The target was a DUF1795 domain-containing protein from Oscillospiraceae.

Target sequence: MIGGNYMLQFAGGRFSAHGVSFTMPDGFYLHDEMFHPFALCCLSPNQRVYITVEIAPDGREVLSGLQALFEENPSLHPASVVRPITVNATRGYDVLYDCNNISYYQARLRFAGGQIVTCIAQCEQQSGMDLRENTAVQALLHTIRAE

Starting minibinder: GEEEKKKLMKELYKEQREQKKEMRKRFDKFMKKFEKKAKKDPKISKEQAEKKKEEYRHFRKMMMERVRNEYQMLFDKNGIEVDEEMDEILEKYL

Structure prediction before any mutation:
Amino acid sequence: MIGGNYMLQFAGGRFSAHGVSFTMPDGFYLHDEMFHPFALCCLSPNQRVYITVEIAPDGREVLSGLQALFEENPSLHPASVVRPITVNATRGYDVLYDCNNISYYQARLRFAGGQIVTCIAQCEQQSGMDLRENTAVQALLHTIRAE
Amino acid sequence: GEEEKKKLMKELYKEQREQKKEMRKRFDKFMKKFEKKAKKDPKISKEQAEKKKEEYRHFRKMMMERVRNEYQMLFDKNGIEVDEEMDEILEKYL
């Protein structure tokens, strides 16, 4: 049993927690027996992109939290600036970074009810993939909504 | 001090090991279920089943690496240096 951080419910084709929901993009499948609360993806035989989504019920400062990530963790190597984003009228911030052999993309969205959604995509660093421009990552982000 | 850091390092490696053990256990159970389903389903060829199993193994590897990176962040935050001997022990769970 994976303890502690799994709060997602699945109903009507959507995963939800704390009044926020999302769907799994086409070509993804859930491996809940291995990890909760993760959404998993393998988009094609030549793509190995993995996505996890966490929904927190109350808000922290999103910009300062992402900026502090690199100040506190020298093993993380930024590959972009922390920049503002808007997804379906929901504001947040995103960033690209590497750690060891893994490339990461992290987006944090803050909802009006105070919820913070953290979406982390990852792939092998050597693939050279731009995770921010990955269509499945963007498709998942665009399914996130308040209920 | 240094004694507190070494004690914390050992505790974090123990936690990482236990987390990776549980992930491997859940993965093995999932793979066993998949293999049974693939045998019964005439729509799944042997080639398709092997491709799916390879995808699942790669996913396990990537998530194990992510767990390692998360503990690396805790080491960074607490000024703890990596212990090569303990890292070797953890690689057995990849």

All structures and binding effects described here were predicted by computation, and none was measured.

## Round 1: D76Q

The first change was D76Q, in the binder's second helix. The aspartate lay against the target's loop residues P74 and S75 and hydrogen-bonded to both the backbone and the side chain of S75. Following D76Q, predicted binding was greatly reduced. The variant could not be placed reliably on the target. Glutamine is longer and uncharged, so it probably could not reproduce the aspartate's hold on the serine. The starting design remained the parent.

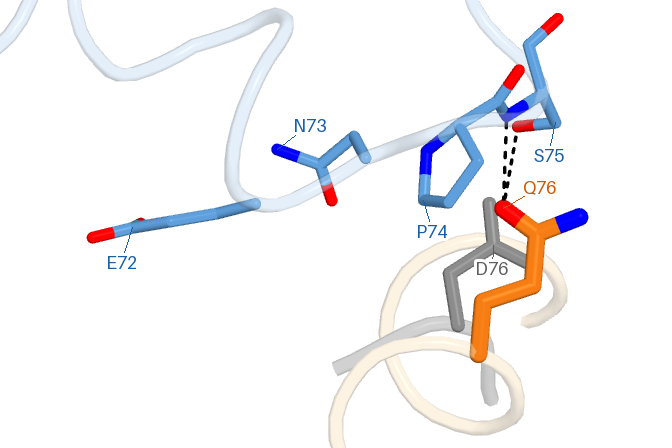
D76Q, with the old side chain in gray, the new one in orange, and target residues E72, N73, P74 and S75 in blue. In every panel, a dashed line is a polar contact in that particular model; the description keeps to bonds found in a majority of the models.

## Round 2: R66E

R66E reversed a charge in the second helix, where the arginine hydrogen-bonded to the target's strand residues T52 and Q122 and rested against Y104 and I120. The variant's modelled grip loosened sharply, and no trustworthy arrangement of the complex emerged. Glutamate, being shorter and unable to donate those hydrogen bonds, likely left this site unsatisfied. R66 stayed.

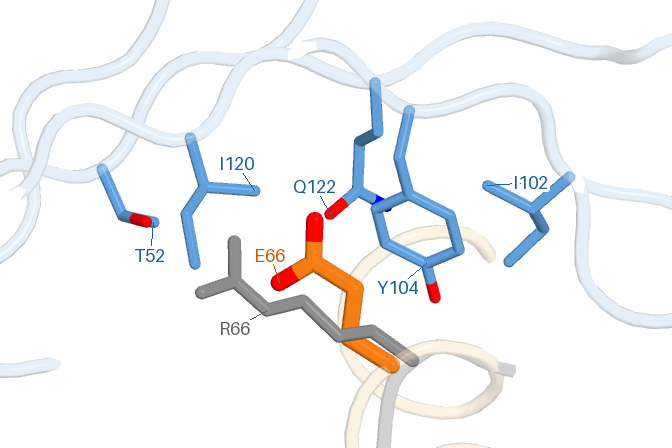
R66E, overlaid on the parent's pose, with target residues T52, Y104, I120 and Q122.

## Round 3: M62L

M62L replaced a second-helix methionine that nestled among the target's Y50, I102, C123 and E124 and made a backbone hydrogen bond to Q122. For predicted binding, M62L was detrimental. Leucine kept only the bond to Q122 and the contact with C123. The target's Y50 also lost the binder's H58, although it gained M63. A shorter, branched side chain apparently could not follow this surface as methionine did, and the change was dropped.

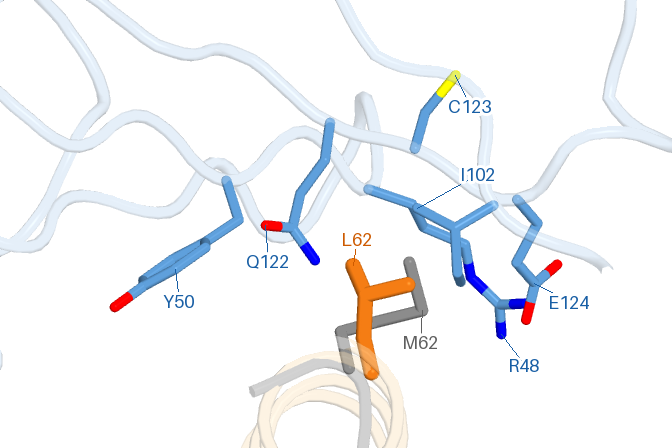
M62L among target residues Y50, I102, Q122, C123 and E124.

## Round 4: F27M

In the first helix, F27M removed a ring that leaned on the target's loop residue M34. The thing to know about F27M is that it weakened the computed interaction. The methionine only grazed the target's H31, and the binder shifted: its F30 left the target's M34, and its Y56 left Y29 and H31. New contacts elsewhere did not compensate, suggesting that the ring helped seat the binder. The parent kept F27.

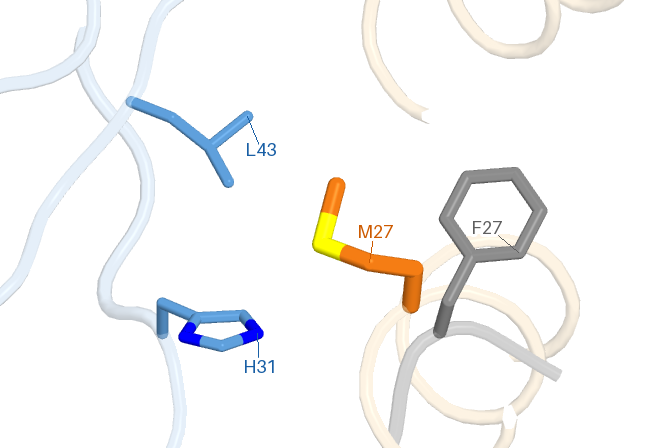
F27M near target residues H31 and L43, with the parent overlaid on the new pose.

## Round 5: E65I

E65I put a hydrophobic residue in place of a second-helix glutamate that touched the target's I102. Under E65I, predicted affinity went down. The binder's placement became uncertain, leaving no contacts to interpret. Isoleucine branches right beside the backbone, which may have suited neither the helix nor the space next to I102. It was not adopted.

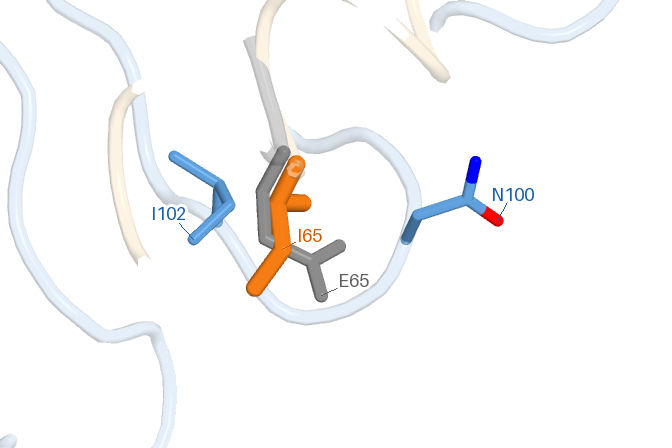
E65I beside target residues N100 and I102.

## Round 6: D87E

D87E lengthened an acidic side chain in the third helix that had no lasting contact with the target. Following D87E, predicted binding was enhanced. The glutamate made no lasting contact either, so the interface did not explain the gain. One possibility is that glutamate's greater preference for helices steadied the binder. This variant became the parent.

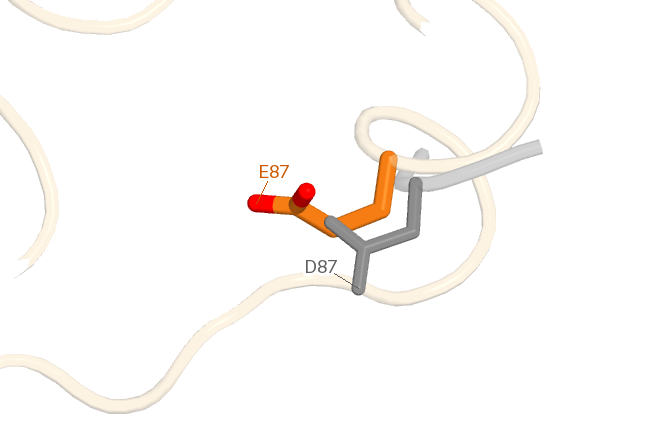
D87E, with no target residue near enough to be drawn.

## Round 7: N69Q

N69Q extended a second-helix asparagine that hydrogen-bonded to the target's N100, Y104 and C99 backbone. The variant's modelled grip neither tightened nor loosened appreciably. Glutamine gave up those bonds and lay against the target's L76, C99 and Y104, while the binder's Q72 picked up a bond to N100. The gains plausibly offset the losses, and the parent was retained.

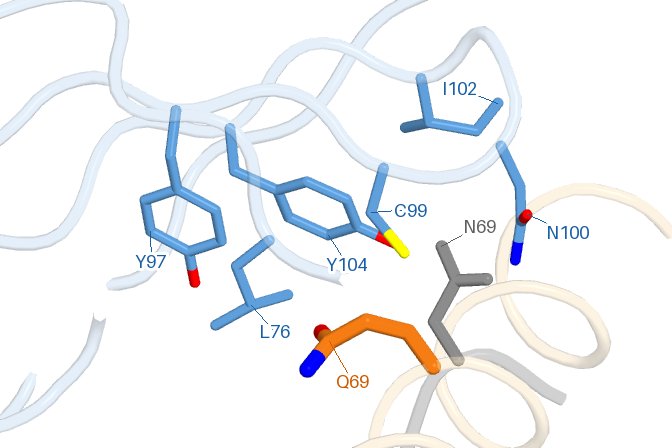
N69Q with target residues L76, C99, N100 and Y104.

## Round 8: E54D

E54D shortened a second-helix glutamate that just brushed the target's R48. The change was predicted to be detrimental to binding. Aspartate had no persistent contact with the target. It may have held its charge too far from the arginine, or made the helix less stable. E54 was kept.

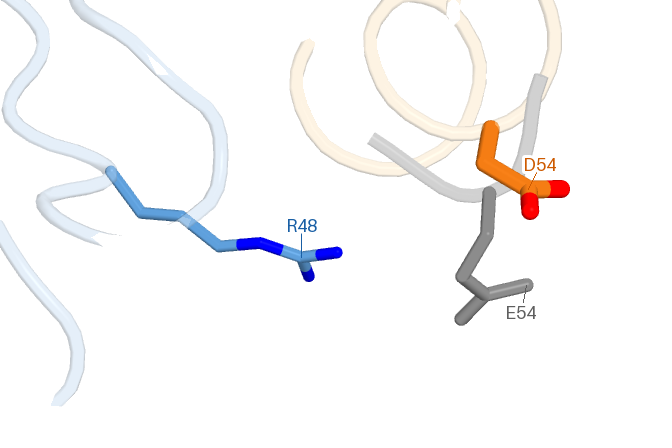
E54D and target residue R48.

## Round 9: D76F

D76F placed an aromatic ring where the parent's aspartate touched the target's N73 and P74 and hydrogen-bonded to S75. The main point about D76F is that it severely weakened the predicted interaction. No dependable bound structure was found. Phenylalanine's side chain cannot make the aspartate's hydrogen bonds, which was the likely cause, and the change was discarded.

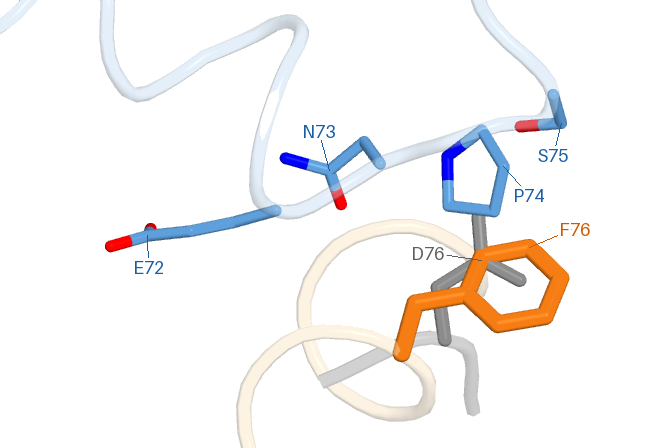
D76F beside target residues E72, N73, P74 and S75.

## Round 10: F27L

F27L substituted leucine for the first-helix ring that rested on the target's M34. Under F27L, computed affinity went down. Leucine merely skimmed the target's H31. Despite some new contacts elsewhere, the binder lost hydrogen bonds from its M62 to the target's Q122 and from its R66 to T52. Together with F27M, this suggested that the ring's size and shape mattered beyond its hydrophobicity. F27 stayed.

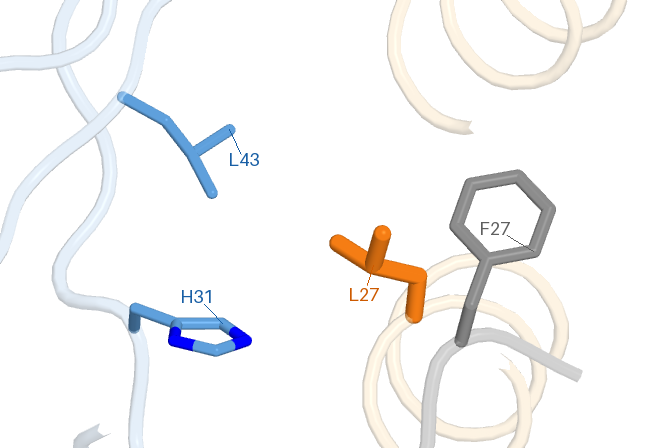
F27L near target residues H31 and L43, with the parent superimposed on the new pose.

## Round 11: E65K

E65K swapped negative for positive charge at the binder position touching the target's I102. Following E65K, predicted binding was much reduced, and the variant had no well-defined position on the target. Lysine is unbranched and favors helices, so its charge was the likelier problem, perhaps through repulsion from the binder's own K61 and R68. The parent was unchanged.

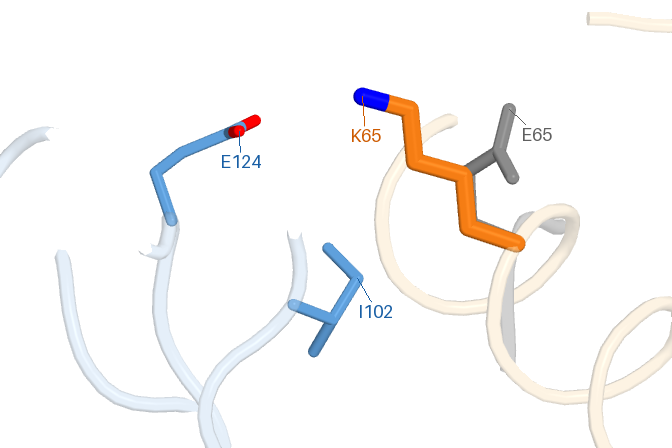
E65K with target residues I102 and E124.

## Round 12: E55M

E55M removed the charge from a second-helix position that sat against the target's loop residue P45. The variant's computed grip loosened dramatically. Its complex was too uncertain to inspect, and the modest contact with P45 did not account for so large an effect. The glutamate was retained.

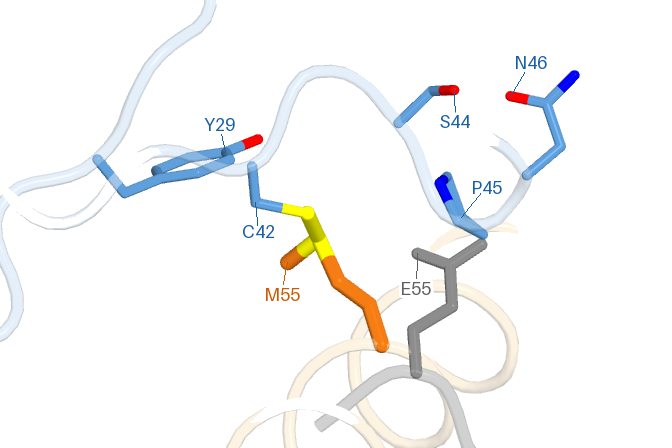
E55M near target residues Y29, S44, P45 and N46.

## Round 13: E65M

E65M brought methionine to the place where the binder's glutamate met the target's I102. For predicted binding, E65M was beneficial. Methionine kept that contact, while the binder's Q72 settled against the target's S75 and its K77 against the target's E72. Being flexible and unbranched, unlike isoleucine, and uncharged, unlike lysine, methionine probably gave I102 a nonpolar partner without disturbing the helix. E65M joined D87E in the new parent.

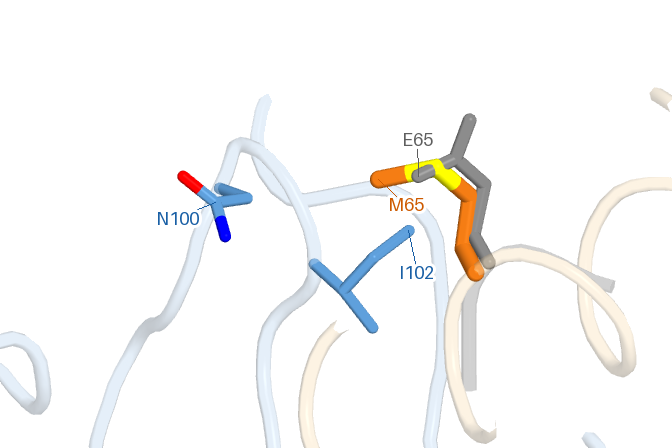
E65M beside target residues N100 and I102.

## Round 14: H58W

H58W enlarged a second-helix ring that contacted the target's R48, Y50 and E124 and hydrogen-bonded to the latter two. The thing to know about H58W is that it strengthened the modelled interaction. Tryptophan lost those bonds but spread across the target's R48, V49 and Y50, and the binder's K61 formed a salt bridge with E124. The broader ring and the new charge pair seemingly outweighed the lost bonds and some lost packing by the binder's F59, M62 and M63. This variant became the parent.

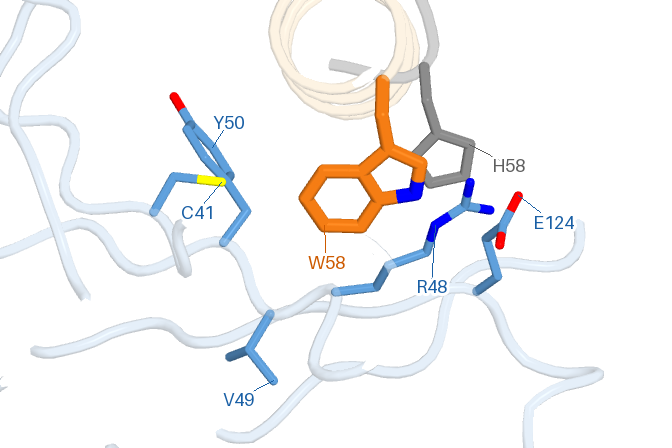
H58W with target residues R48, V49, Y50 and E124.

## Round 15: N69M

N69M removed the binder amide that hydrogen-bonded to the target's N100, Y104 and C99 backbone. Under N69M, predicted affinity held roughly steady. Like glutamine earlier, methionine rested on the target's L76, C99 and Y104, and the binder's Q72 bonded to N100. Packing again appeared to substitute for hydrogen bonding without a net gain, so the parent kept N69.

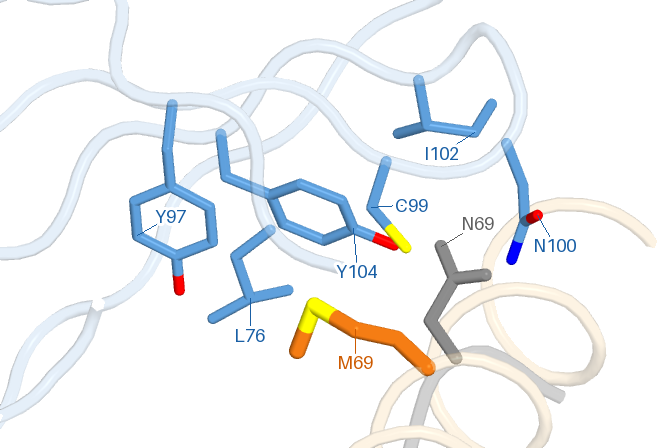
N69M among target residues L76, C99, N100 and Y104.

## Round 16: D76F

D76F was tried again, now alongside E65M and H58W. The parent's aspartate touched the target's N73, P74 and S75 and still hydrogen-bonded to the serine. Following D76F, predicted binding was again greatly reduced. This time the ring could be placed against N73 and P74, but it had no hold on S75. That supported the inference that this loop needed a short hydrogen-bond acceptor, and D76 stayed.

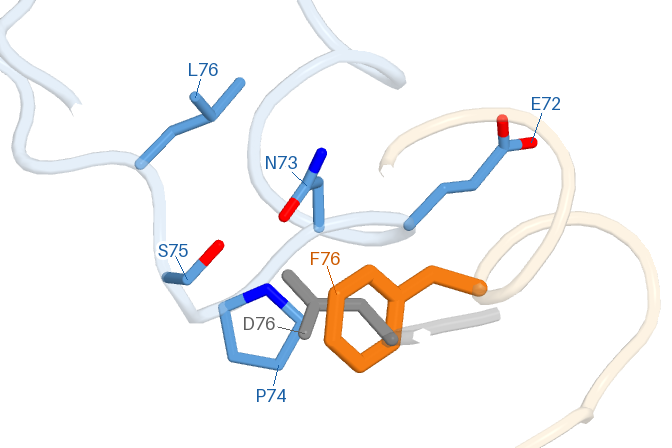
D76F with target residues N73, P74, S75 and L76.

## The resulting design

The best design came from round 14 and carried H58W, E65M and D87E. It was predicted to bind far better than the starting design, with a confidently modelled interface.

Final sequence: GEEEKKKLMKELYKEQREQKKEMRKRFDKFMKKFEKKAKKDPKISKEQAEKKKEEYRWFRKMMMMRVRNEYQMLFDKNGIEVDEEMEEILEKYL

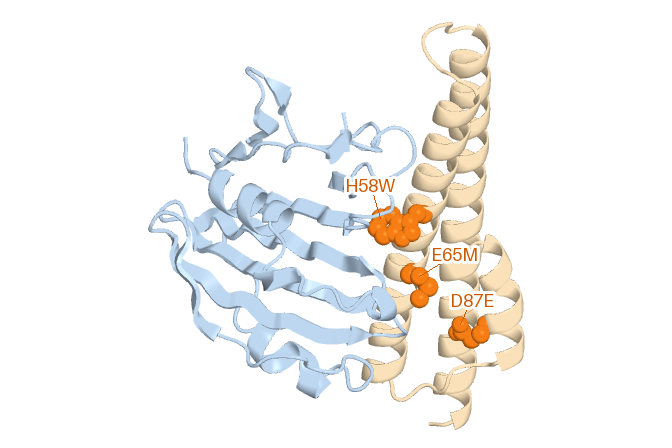
The whole final complex, with the target in pale blue, the binder in pale orange, and the H58W, E65M and D87E side chains as orange spheres.

The predictions favored a binder whose second helix carried most of the interface. Its polar anchors were R66, reaching the target's T52 and Q122, and D76, holding the target's S75. Its packing was best served by a broad aromatic ring at position 58, over the target's R48, V49 and Y50, and by flexible methionines at 62 and 65, around the target's I102. Binder position 69 was more forgiving, accepting asparagine, glutamine or methionine.

Elsewhere on the binder, the predictions favored phenylalanine at 27, against the target's M34, and glutamates at 54, 55 and 87, although contacts said little about why those glutamates mattered. They argued against replacing D76 with glutamine or phenylalanine, reversing the charge at 65 or 66, introducing the branched side chains tried at 62 and 65, and trading the ring at 27 for a smaller nonpolar side chain.